The target is a tetratricopeptide repeat protein, or possibly one domain of it: MAIPEDRRKLAVDLFNHVWTLLGTEKRTPEQDDEMIHAAHASRHHWAEVGTGANLARGEWQISRVYVTLGRAEPALYHAGRCLAYCKASPDDIADWDLPYAYEALSRAHTVAGNHEEAEQLAARARELAEQVADAEDSDHLAGDLATLP

The starting binder is an 85-residue minibinder with three helices: NIYLPLKEADELLENLSNITHNTKMGGVDESEPDFARFKELFDEFKKQYKKGKAEENPKSIEFDEELVKELLIVRDKMIKKGKGE

Predicted complex (target, then binder):
């Protein structure tokens, strides 16, 4: 029987692997496939051992993967799931999780061509970002939000 | 001390910020000793970056060499931790 610590390690390692692939310049089709699989696998393992925060962050990363690949429908779906987990798990999430859910929705709507929705969601993310207490979290979030409409 | 061209300083800052956020988002506890040390060093790096960036038309930014050296060592240690080192 799998040990919960082993599943947690897999979830963390797969999440980090996806970040390496997201940062890779000119990925091959094989690397794109690996990125999709790793993101979904990480999220899957969090479902066995994680909190609502881990689930929200896994969905966020899946949405980012699909945005990067230009795939609007799955980007929208997983950004929506990210927001849903944030709302269902208020005691688990950090103050930066909710604005990132709106950031994901804004990017997904941009890929879908829904520019008015993307602008409204970006404005919501920026409004929520004002509540982020930690300066490092706030600065990092601001950098991401600067690229939204 | 060392002097990084502005572009390289900007890229390093972004790299370190991404690692900070990705580590938190990926489920590593903020009290983990290497992560805690990394954050300490990154805080000082940011102070030096902001000081150099605030100069009129900066072309390079001056950093404490030992700070940057230790920061990169701890960064690399954090990256390798899950790979059986």

The site on the target is mostly helical and has two chemical personalities. One part is rich in aromatic rings, with Phe15, Trp19, Trp60, Trp96 and Tyr100 alongside Arg57. The other is an acidic stretch of Asp134, Glu136, Asp137 and Asp139, followed by His140. All structures and binding effects described here are computed estimates that only experiments could confirm.

Each design makes one or two swaps in the current lead, the best binder so far.

## Design 1: N18H and K46A

In the starting binder, Asn18 on helix 1 hydrogen-bonds to target His140, and Lys46 on helix 2 forms a salt bridge with target Glu136. Replacing them with histidine and alanine is predicted to be deleterious. No reliable bound structure emerges, so the loss of those polar links is only a plausible cause.

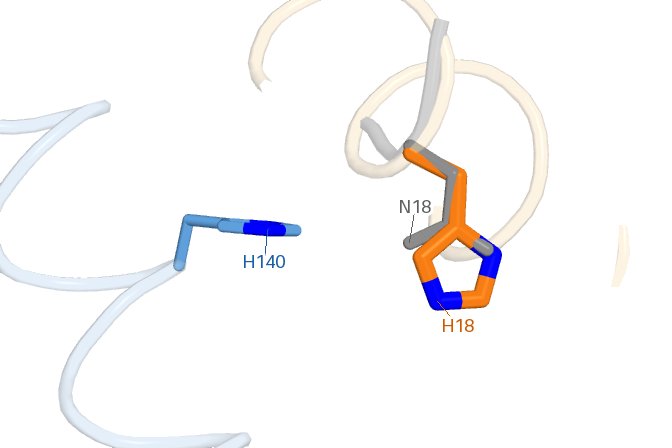
N18H beside target His140, with the old side chain in gray, the new one in orange and the target in blue. Each close-up shows one of several predicted models, with close polar atoms joined by dashes; the description keeps to bonds found in a majority of the models.

## Design 2: G26Y

Binder Gly26, on helix 1, just grazes target Val12, Phe15 and Trp46. A tyrosine here is predicted to destabilize the complex. The binder can no longer be placed with confidence, perhaps because a large ring does not fit where glycine did.

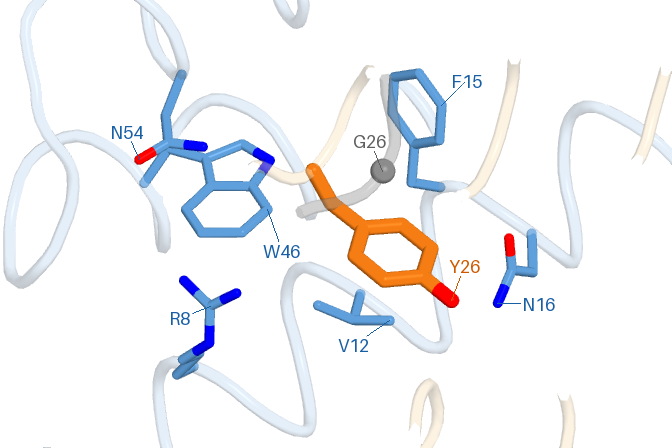
G26Y among target Val12, Phe15, Asn16 and Trp46.

## Design 3: N22F and K24N

On helix 1, binder Asn22 rests against target Trp19 and hydrogen-bonds to it, while Lys24 pairs with target Asp137. The double swap is predicted to be strongly deleterious. Its binding geometry is uncertain, but asparagine cannot replace lysine's attraction to an acid, which may be part of the cost.

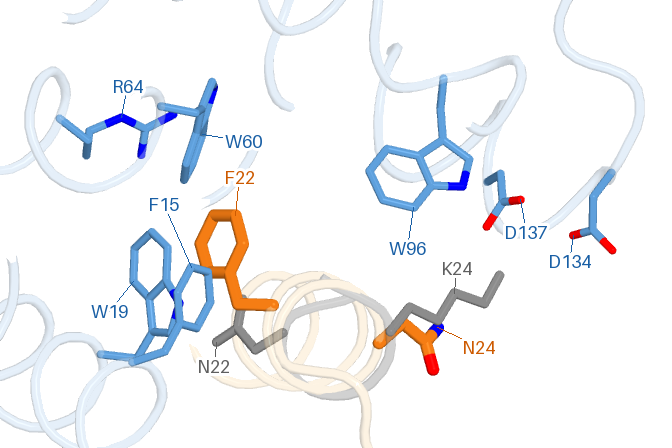
N22F and K24N with target Phe15, Trp19, Trp60 and Asp137.

## Design 4: H21N and K46L

Binder His21 nestles against target Trp96, Tyr100 and His140, and Lys46 supplies the salt bridge to target Glu136. Changing both is predicted to destabilize the complex severely. There is no dependable structure to inspect, and the missing ring, the missing charge or both could be responsible.

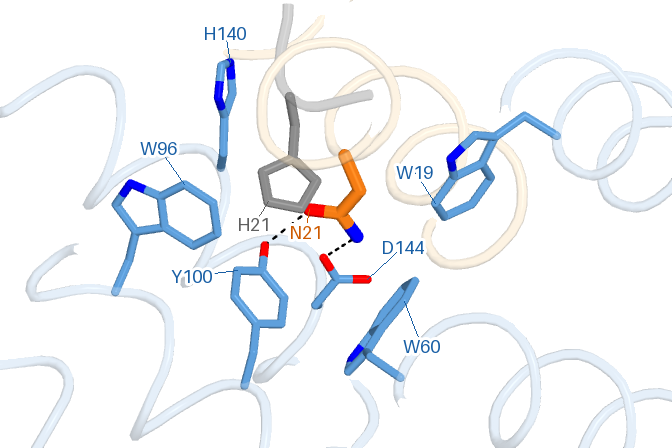
H21N near target Trp96, Tyr100 and His140.

## Design 5: T20R

The binder's Thr20, on helix 1, leans on target Glu136. Arginine in its place is predicted to be beneficial, and this design becomes the current lead.

Arg20 keeps that contact and adds a salt bridge to target Asp137. Elsewhere, binder Lys24 settles against target Trp96, and Lys46 against target Glu136. A long, positive side chain probably suits the acidic stretch better than a short, neutral one.

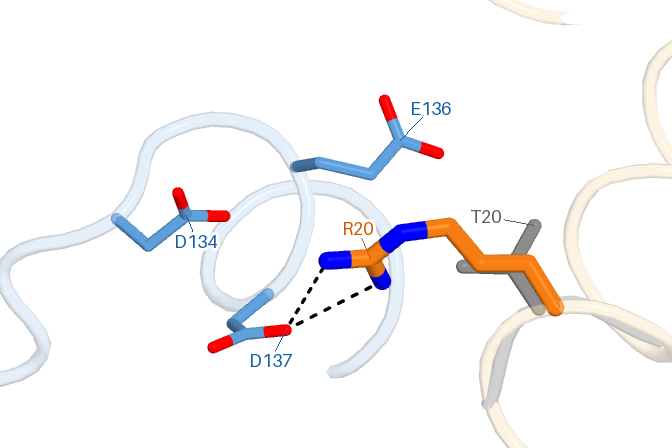
T20R facing target Asp134, Glu136 and Asp137.

## Design 6: D43R and K46E

These swaps reverse two charges on binder helix 2, where Asp43 has no lasting contact and Lys46 pairs with target Glu136. Together they are predicted to stabilize the complex greatly, and both are carried forward.

Arg43 forms salt bridges with target Asp134 and Glu136, and binder Lys50 gains one with target Asp139. Glu46, however, sits close to the like charges of target Glu136 and Asp139. The new attractions may outweigh that repulsion, although neither swap is tested alone.

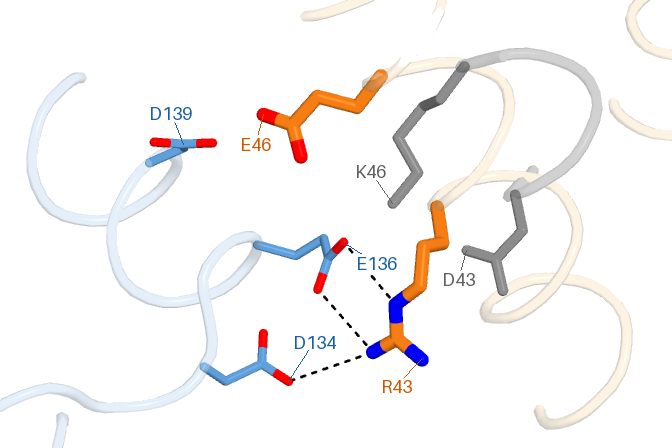
D43R and K46E opposite target Asp134, Glu136 and Asp139.

## Design 7: G26Y and K83H

Binder Gly26 skims target Val12, Phe15 and Trp46, and Lys83 on helix 3 only brushes the target's Thr20. This pair of swaps is predicted to be highly deleterious. The bound arrangement is unresolved, as it is with G26Y alone. Crowding at position 26 would fit both results, though His83 may add a cost of its own.

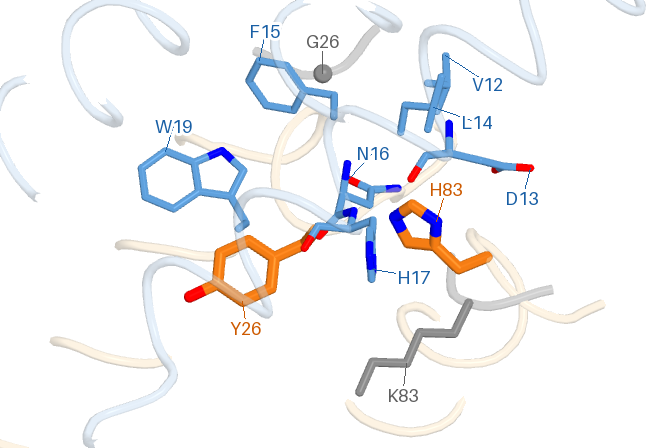
G26Y and K83H overlaid on the earlier design's pose, near target Val12, Phe15, Asn16 and Trp19.

## Design 8: N22K

In the current lead, Asn22 lies against target Trp19. Lysine is predicted to be neutral here and is not kept. It meets the same ring, which suggests that this contact does not depend on asparagine's amide.

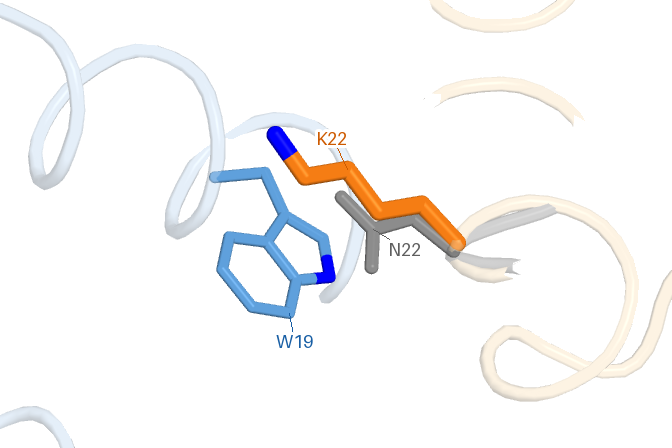
N22K next to target Trp19.

## Design 9: M25K and R43N

Binder Met25, on helix 1, sits among target Phe15, Arg57, Trp60 and Trp96, while Arg43 bridges to target Asp134 and Glu136. The combination is predicted to destabilize the complex.

Lys25 keeps methionine's neighbors and also reaches target Tyr100, but a positive charge is probably costly among these rings and beside an arginine. Asn43 hydrogen-bonds to target Glu136 and gives up the salt bridges. Either change could explain the decline, which comes despite a new salt bridge from binder Arg20 to that glutamate.

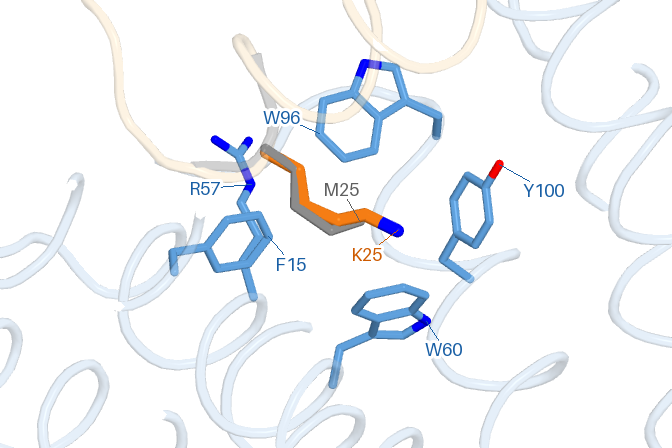
M25K surrounded by target Phe15, Arg57, Trp60, Trp96 and Tyr100.

## Design 10: N22L

Binder Asn22, the neighbor of target Trp19, now becomes leucine. The predicted effect is neutral, so the current lead stands. Leucine also rests on the tryptophan, and its greasier surface apparently earns nothing extra.

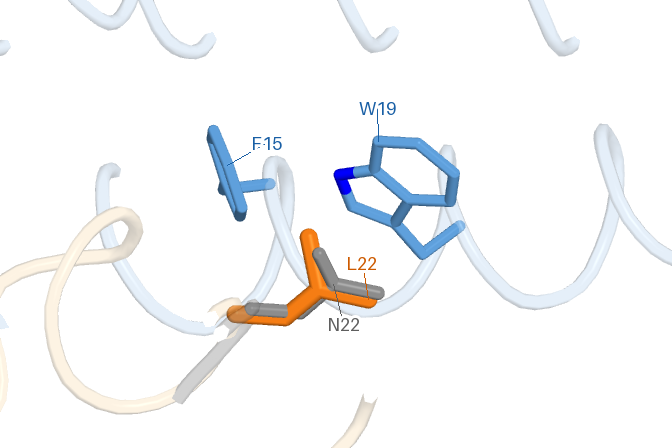
N22L with target Phe15 and Trp19.

## Design 11: E46H and G82L

Binder Glu46 lies near target Glu136 and Asp139, and Gly82 on helix 3 makes only glancing contact with target Asp13 and Asn16. These swaps are predicted to be beneficial, and both join the current lead.

His46 fits against target Ala135 and Glu136 and hydrogen-bonds to Asp139. Leu82 meets target Asn16, and binder Arg20 gains a salt bridge to target Glu136. Relief of charge repulsion and added packing could each contribute.

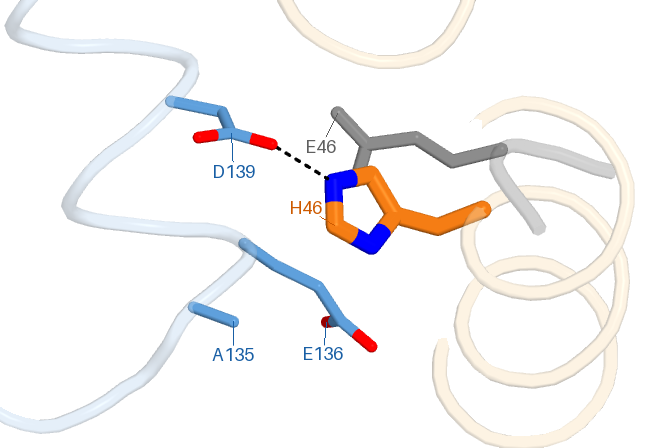
E46H alongside target Ala135, Glu136 and Asp139.

## Design 12: N22F and K24D

Binder Asn22 touches target Trp19, while Lys24 contacts target Trp96 and pairs with Asp137. Introducing phenylalanine and aspartate is predicted to be deleterious.

Phe22 spreads across target Phe15, Trp19 and Trp60, but Asp24 puts a negative charge beside target Asp137, and binder Arg20 loses a salt bridge to target Asp134. Repulsion is a likely culprit. Still, both designs containing Phe22 fare poorly, so the ring cannot be cleared.

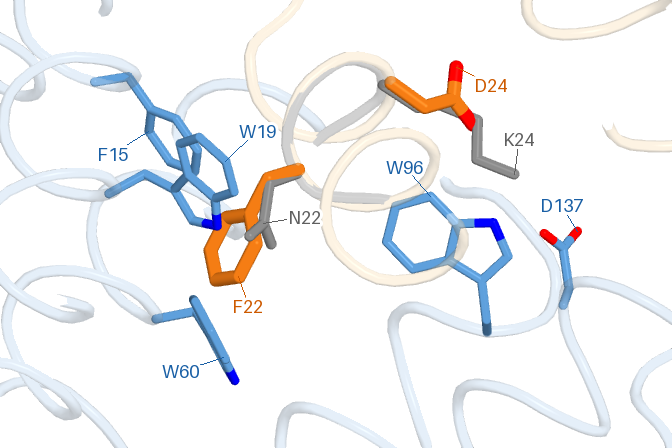
N22F and K24D with target Phe15, Trp19, Trp60, Trp96 and Asp137.

## Design 13: R20Y and H46R

Binder Arg20 now forms salt bridges with target Asp134, Glu136 and Asp137, and His46 hydrogen-bonds to target Asp139. Swapping both is predicted to destabilize the complex sharply.

Tyr20 touches target Glu136 and hydrogen-bonds to Asp137, but carries no charge. Arg46 pairs with target Glu136 and Asp139, and binder Lys39 with target Asp134. New salt bridges elsewhere seem unable to replace those at position 20, though arginine may also be a poor fit at 46.

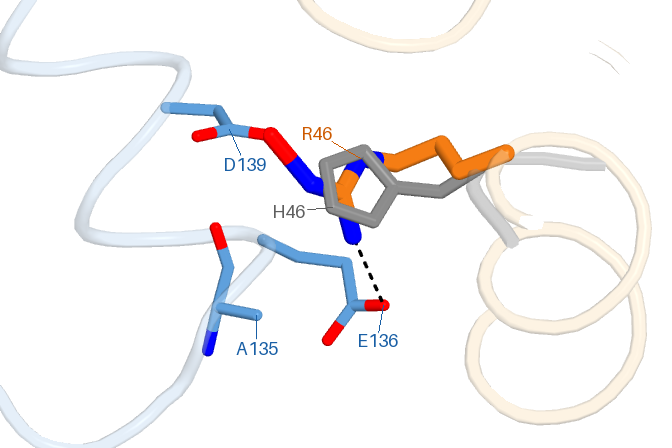
H46R near target Ala135, Glu136 and Asp139.

## Design 14: N22L and V28F

Binder Asn22 rests on target Trp19, and Val28, in a loop, hardly reaches target Val12 and Asn16. The two swaps are predicted to be neutral, and neither is retained.

Leu22 stays on the tryptophan and Phe28 meets target Val12. Binder Met25 also picks up target Tyr100, and Lys50 leans on target Asp139. Extra contacts do not necessarily bring stronger predicted binding.

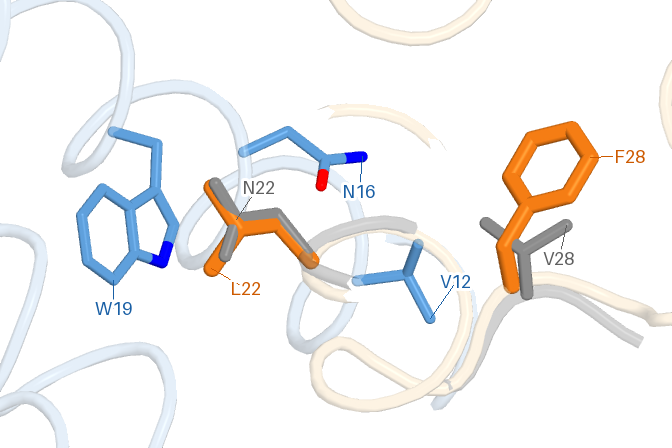
N22L and V28F by target Val12, Asn16 and Trp19.

## Design 15: H21M and H46F

Binder His21 sits against target Trp96, Tyr100 and His140, while His46 engages target Ala135, Glu136 and Asp139. Making both positions hydrophobic is predicted to be strongly deleterious.

The binder shifts. Met21 lands among target Phe15, Arg57, Trp60, Trp96 and Tyr100, and Phe46 moves to target Ala142, Gly143 and Ala146. Other contacts form, but binder Ser17 loses its hydrogen bond to target His140, and target Glu136 loses its salt bridge with binder Arg20 and its contact with binder Phe42. One or both histidines may help hold the helices in register.

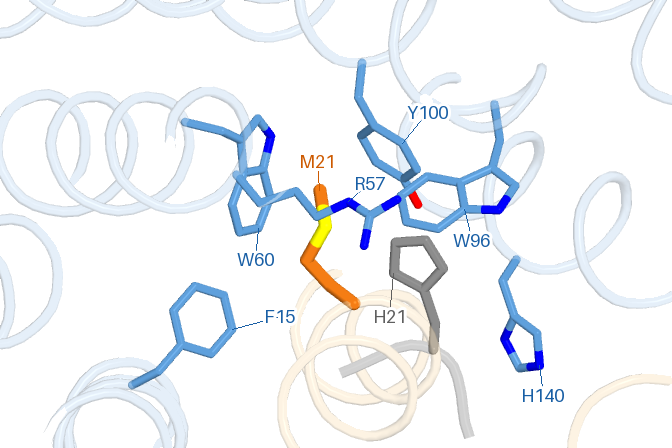
H21M amid target Phe15, Arg57, Trp60, Trp96, Tyr100 and His140.

## Design 16: T23L

Binder Thr23, on helix 1, has no persistent contact with the target. Leucine is predicted to stabilize the complex, making this the current lead.

Leu23 only grazes target Asn16, so its own contacts do not explain the gain. Nearby, target Trp19 gains a backbone hydrogen bond with binder Asn22 and a contact with Met25, while binder Lys24 leaves target Trp96. Leucine favors helices more than threonine does, and may help seat this segment.

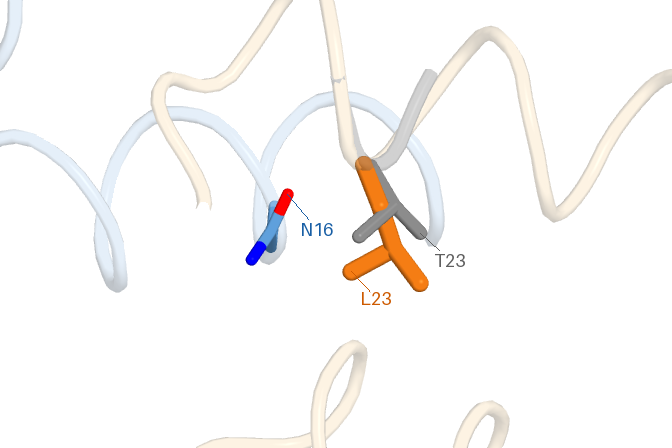
T23L beside target Asn16.

## Design 17: R20K

Binder Arg20 pairs with target Asp134, Glu136 and Asp137. The swap to lysine is predicted to be neutral, and arginine stays. Lys20 keeps the salt bridges to target Glu136 and Asp137, suggesting that positive charge on a long side chain matters more than arginine's particular shape.

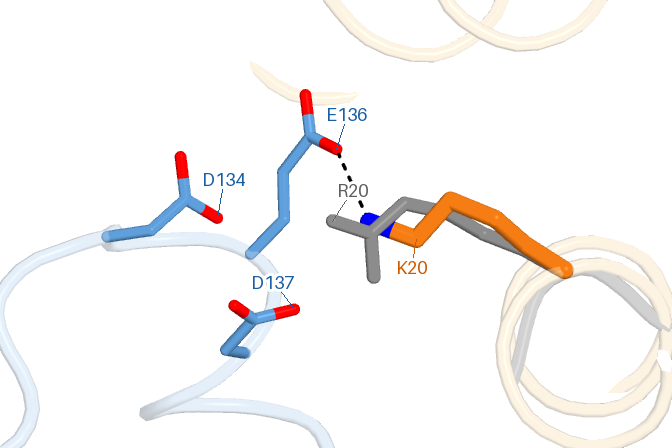
R20K facing target Asp134, Glu136 and Asp137.

## Design 18: S17R and H46Y

Binder Ser17, on helix 1, hydrogen-bonds to target His140, as His46 does to target Asp139. Enlarging both is predicted to be severely deleterious.

Arg17 touches target His140 without the hydrogen bond. Tyr46 keeps its bond to target Asp139 but loses contact with Ala135, and binder Lys50 loses its salt bridge to that aspartate. Bulk at either position may disturb a closely fitted polar network.

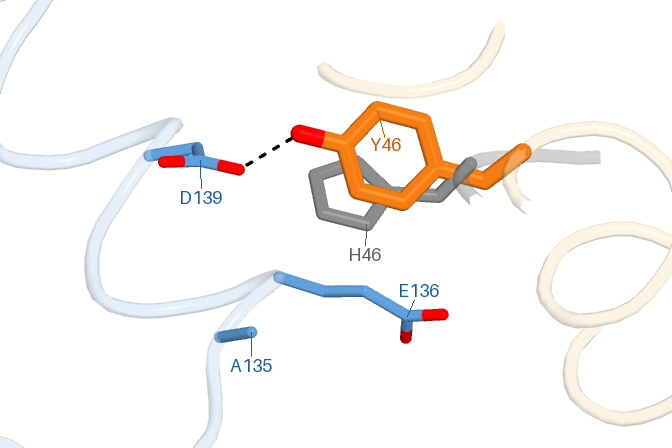
H46Y with target Ala135, Glu136 and Asp139.

## Design 19: S17Y and R20Y

Tyrosines replace binder Ser17, the partner of target His140, and Arg20, which faces the acidic stretch. The result is predicted to destabilize the complex greatly.

Tyr17 hydrogen-bonds to target Asp139 and Tyr20 to target Asp137, but the salt bridges at position 20 disappear. Target Trp19 also loses its backbone hydrogen bond with binder Asn22 and its contact with Met25. Lost charge is a plausible cause shared with design 13, although R20Y is never tested alone.

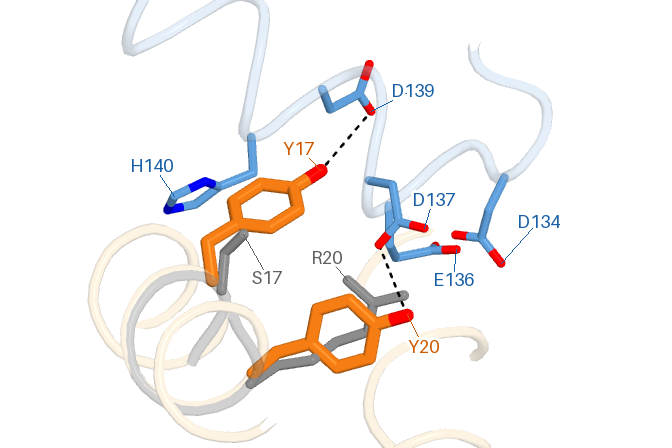
S17Y and R20Y along target Asp134, Glu136, Asp137, Asp139 and His140.

## What this target wants

Design 16 is the best overall. It carries T20R, T23L, D43R, K46H and G82L relative to the start, and is predicted to form a far more stable complex, with a confidently modelled interface.

Its sequence is: NIYLPLKEADELLENLSNIRHNLKMGGVDESEPDFARFKELFREFHKQYKKGKAEENPKSIEFDEELVKELLIVRDKMIKKLKGE

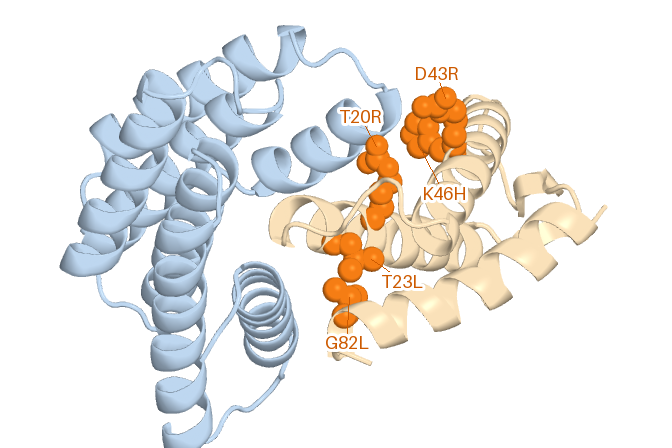
The whole final complex, with the target in pale blue, the binder in pale orange and side chains that differ from the start as orange spheres.

Opposite the target's acidic stretch, the predictions favor long, positive side chains at binder positions 20, 24, 43 and 50. The evidence is cleanest at 20, where arginine beats threonine and lysine does about as well. Position 46 is subtler: the best design has histidine, which packs and hydrogen-bonds without adding negative charge, but every swap there comes with another.

At the aromatic patch, the predictions favor keeping binder His21 and Met25, with a small Ser17 hydrogen-bonding to target His140 nearby. Leucine helps at binder position 23, probably indirectly, and may help at 82. Position 22 accepts asparagine, lysine or leucine against target Trp19.

The predictions argue against tyrosine in place of binder Gly26. With the caution that paired swaps deserve, they also disfavor tyrosine at 20, bulky residues at 17, removing or reversing the charge at 24, and placing a charge at 25.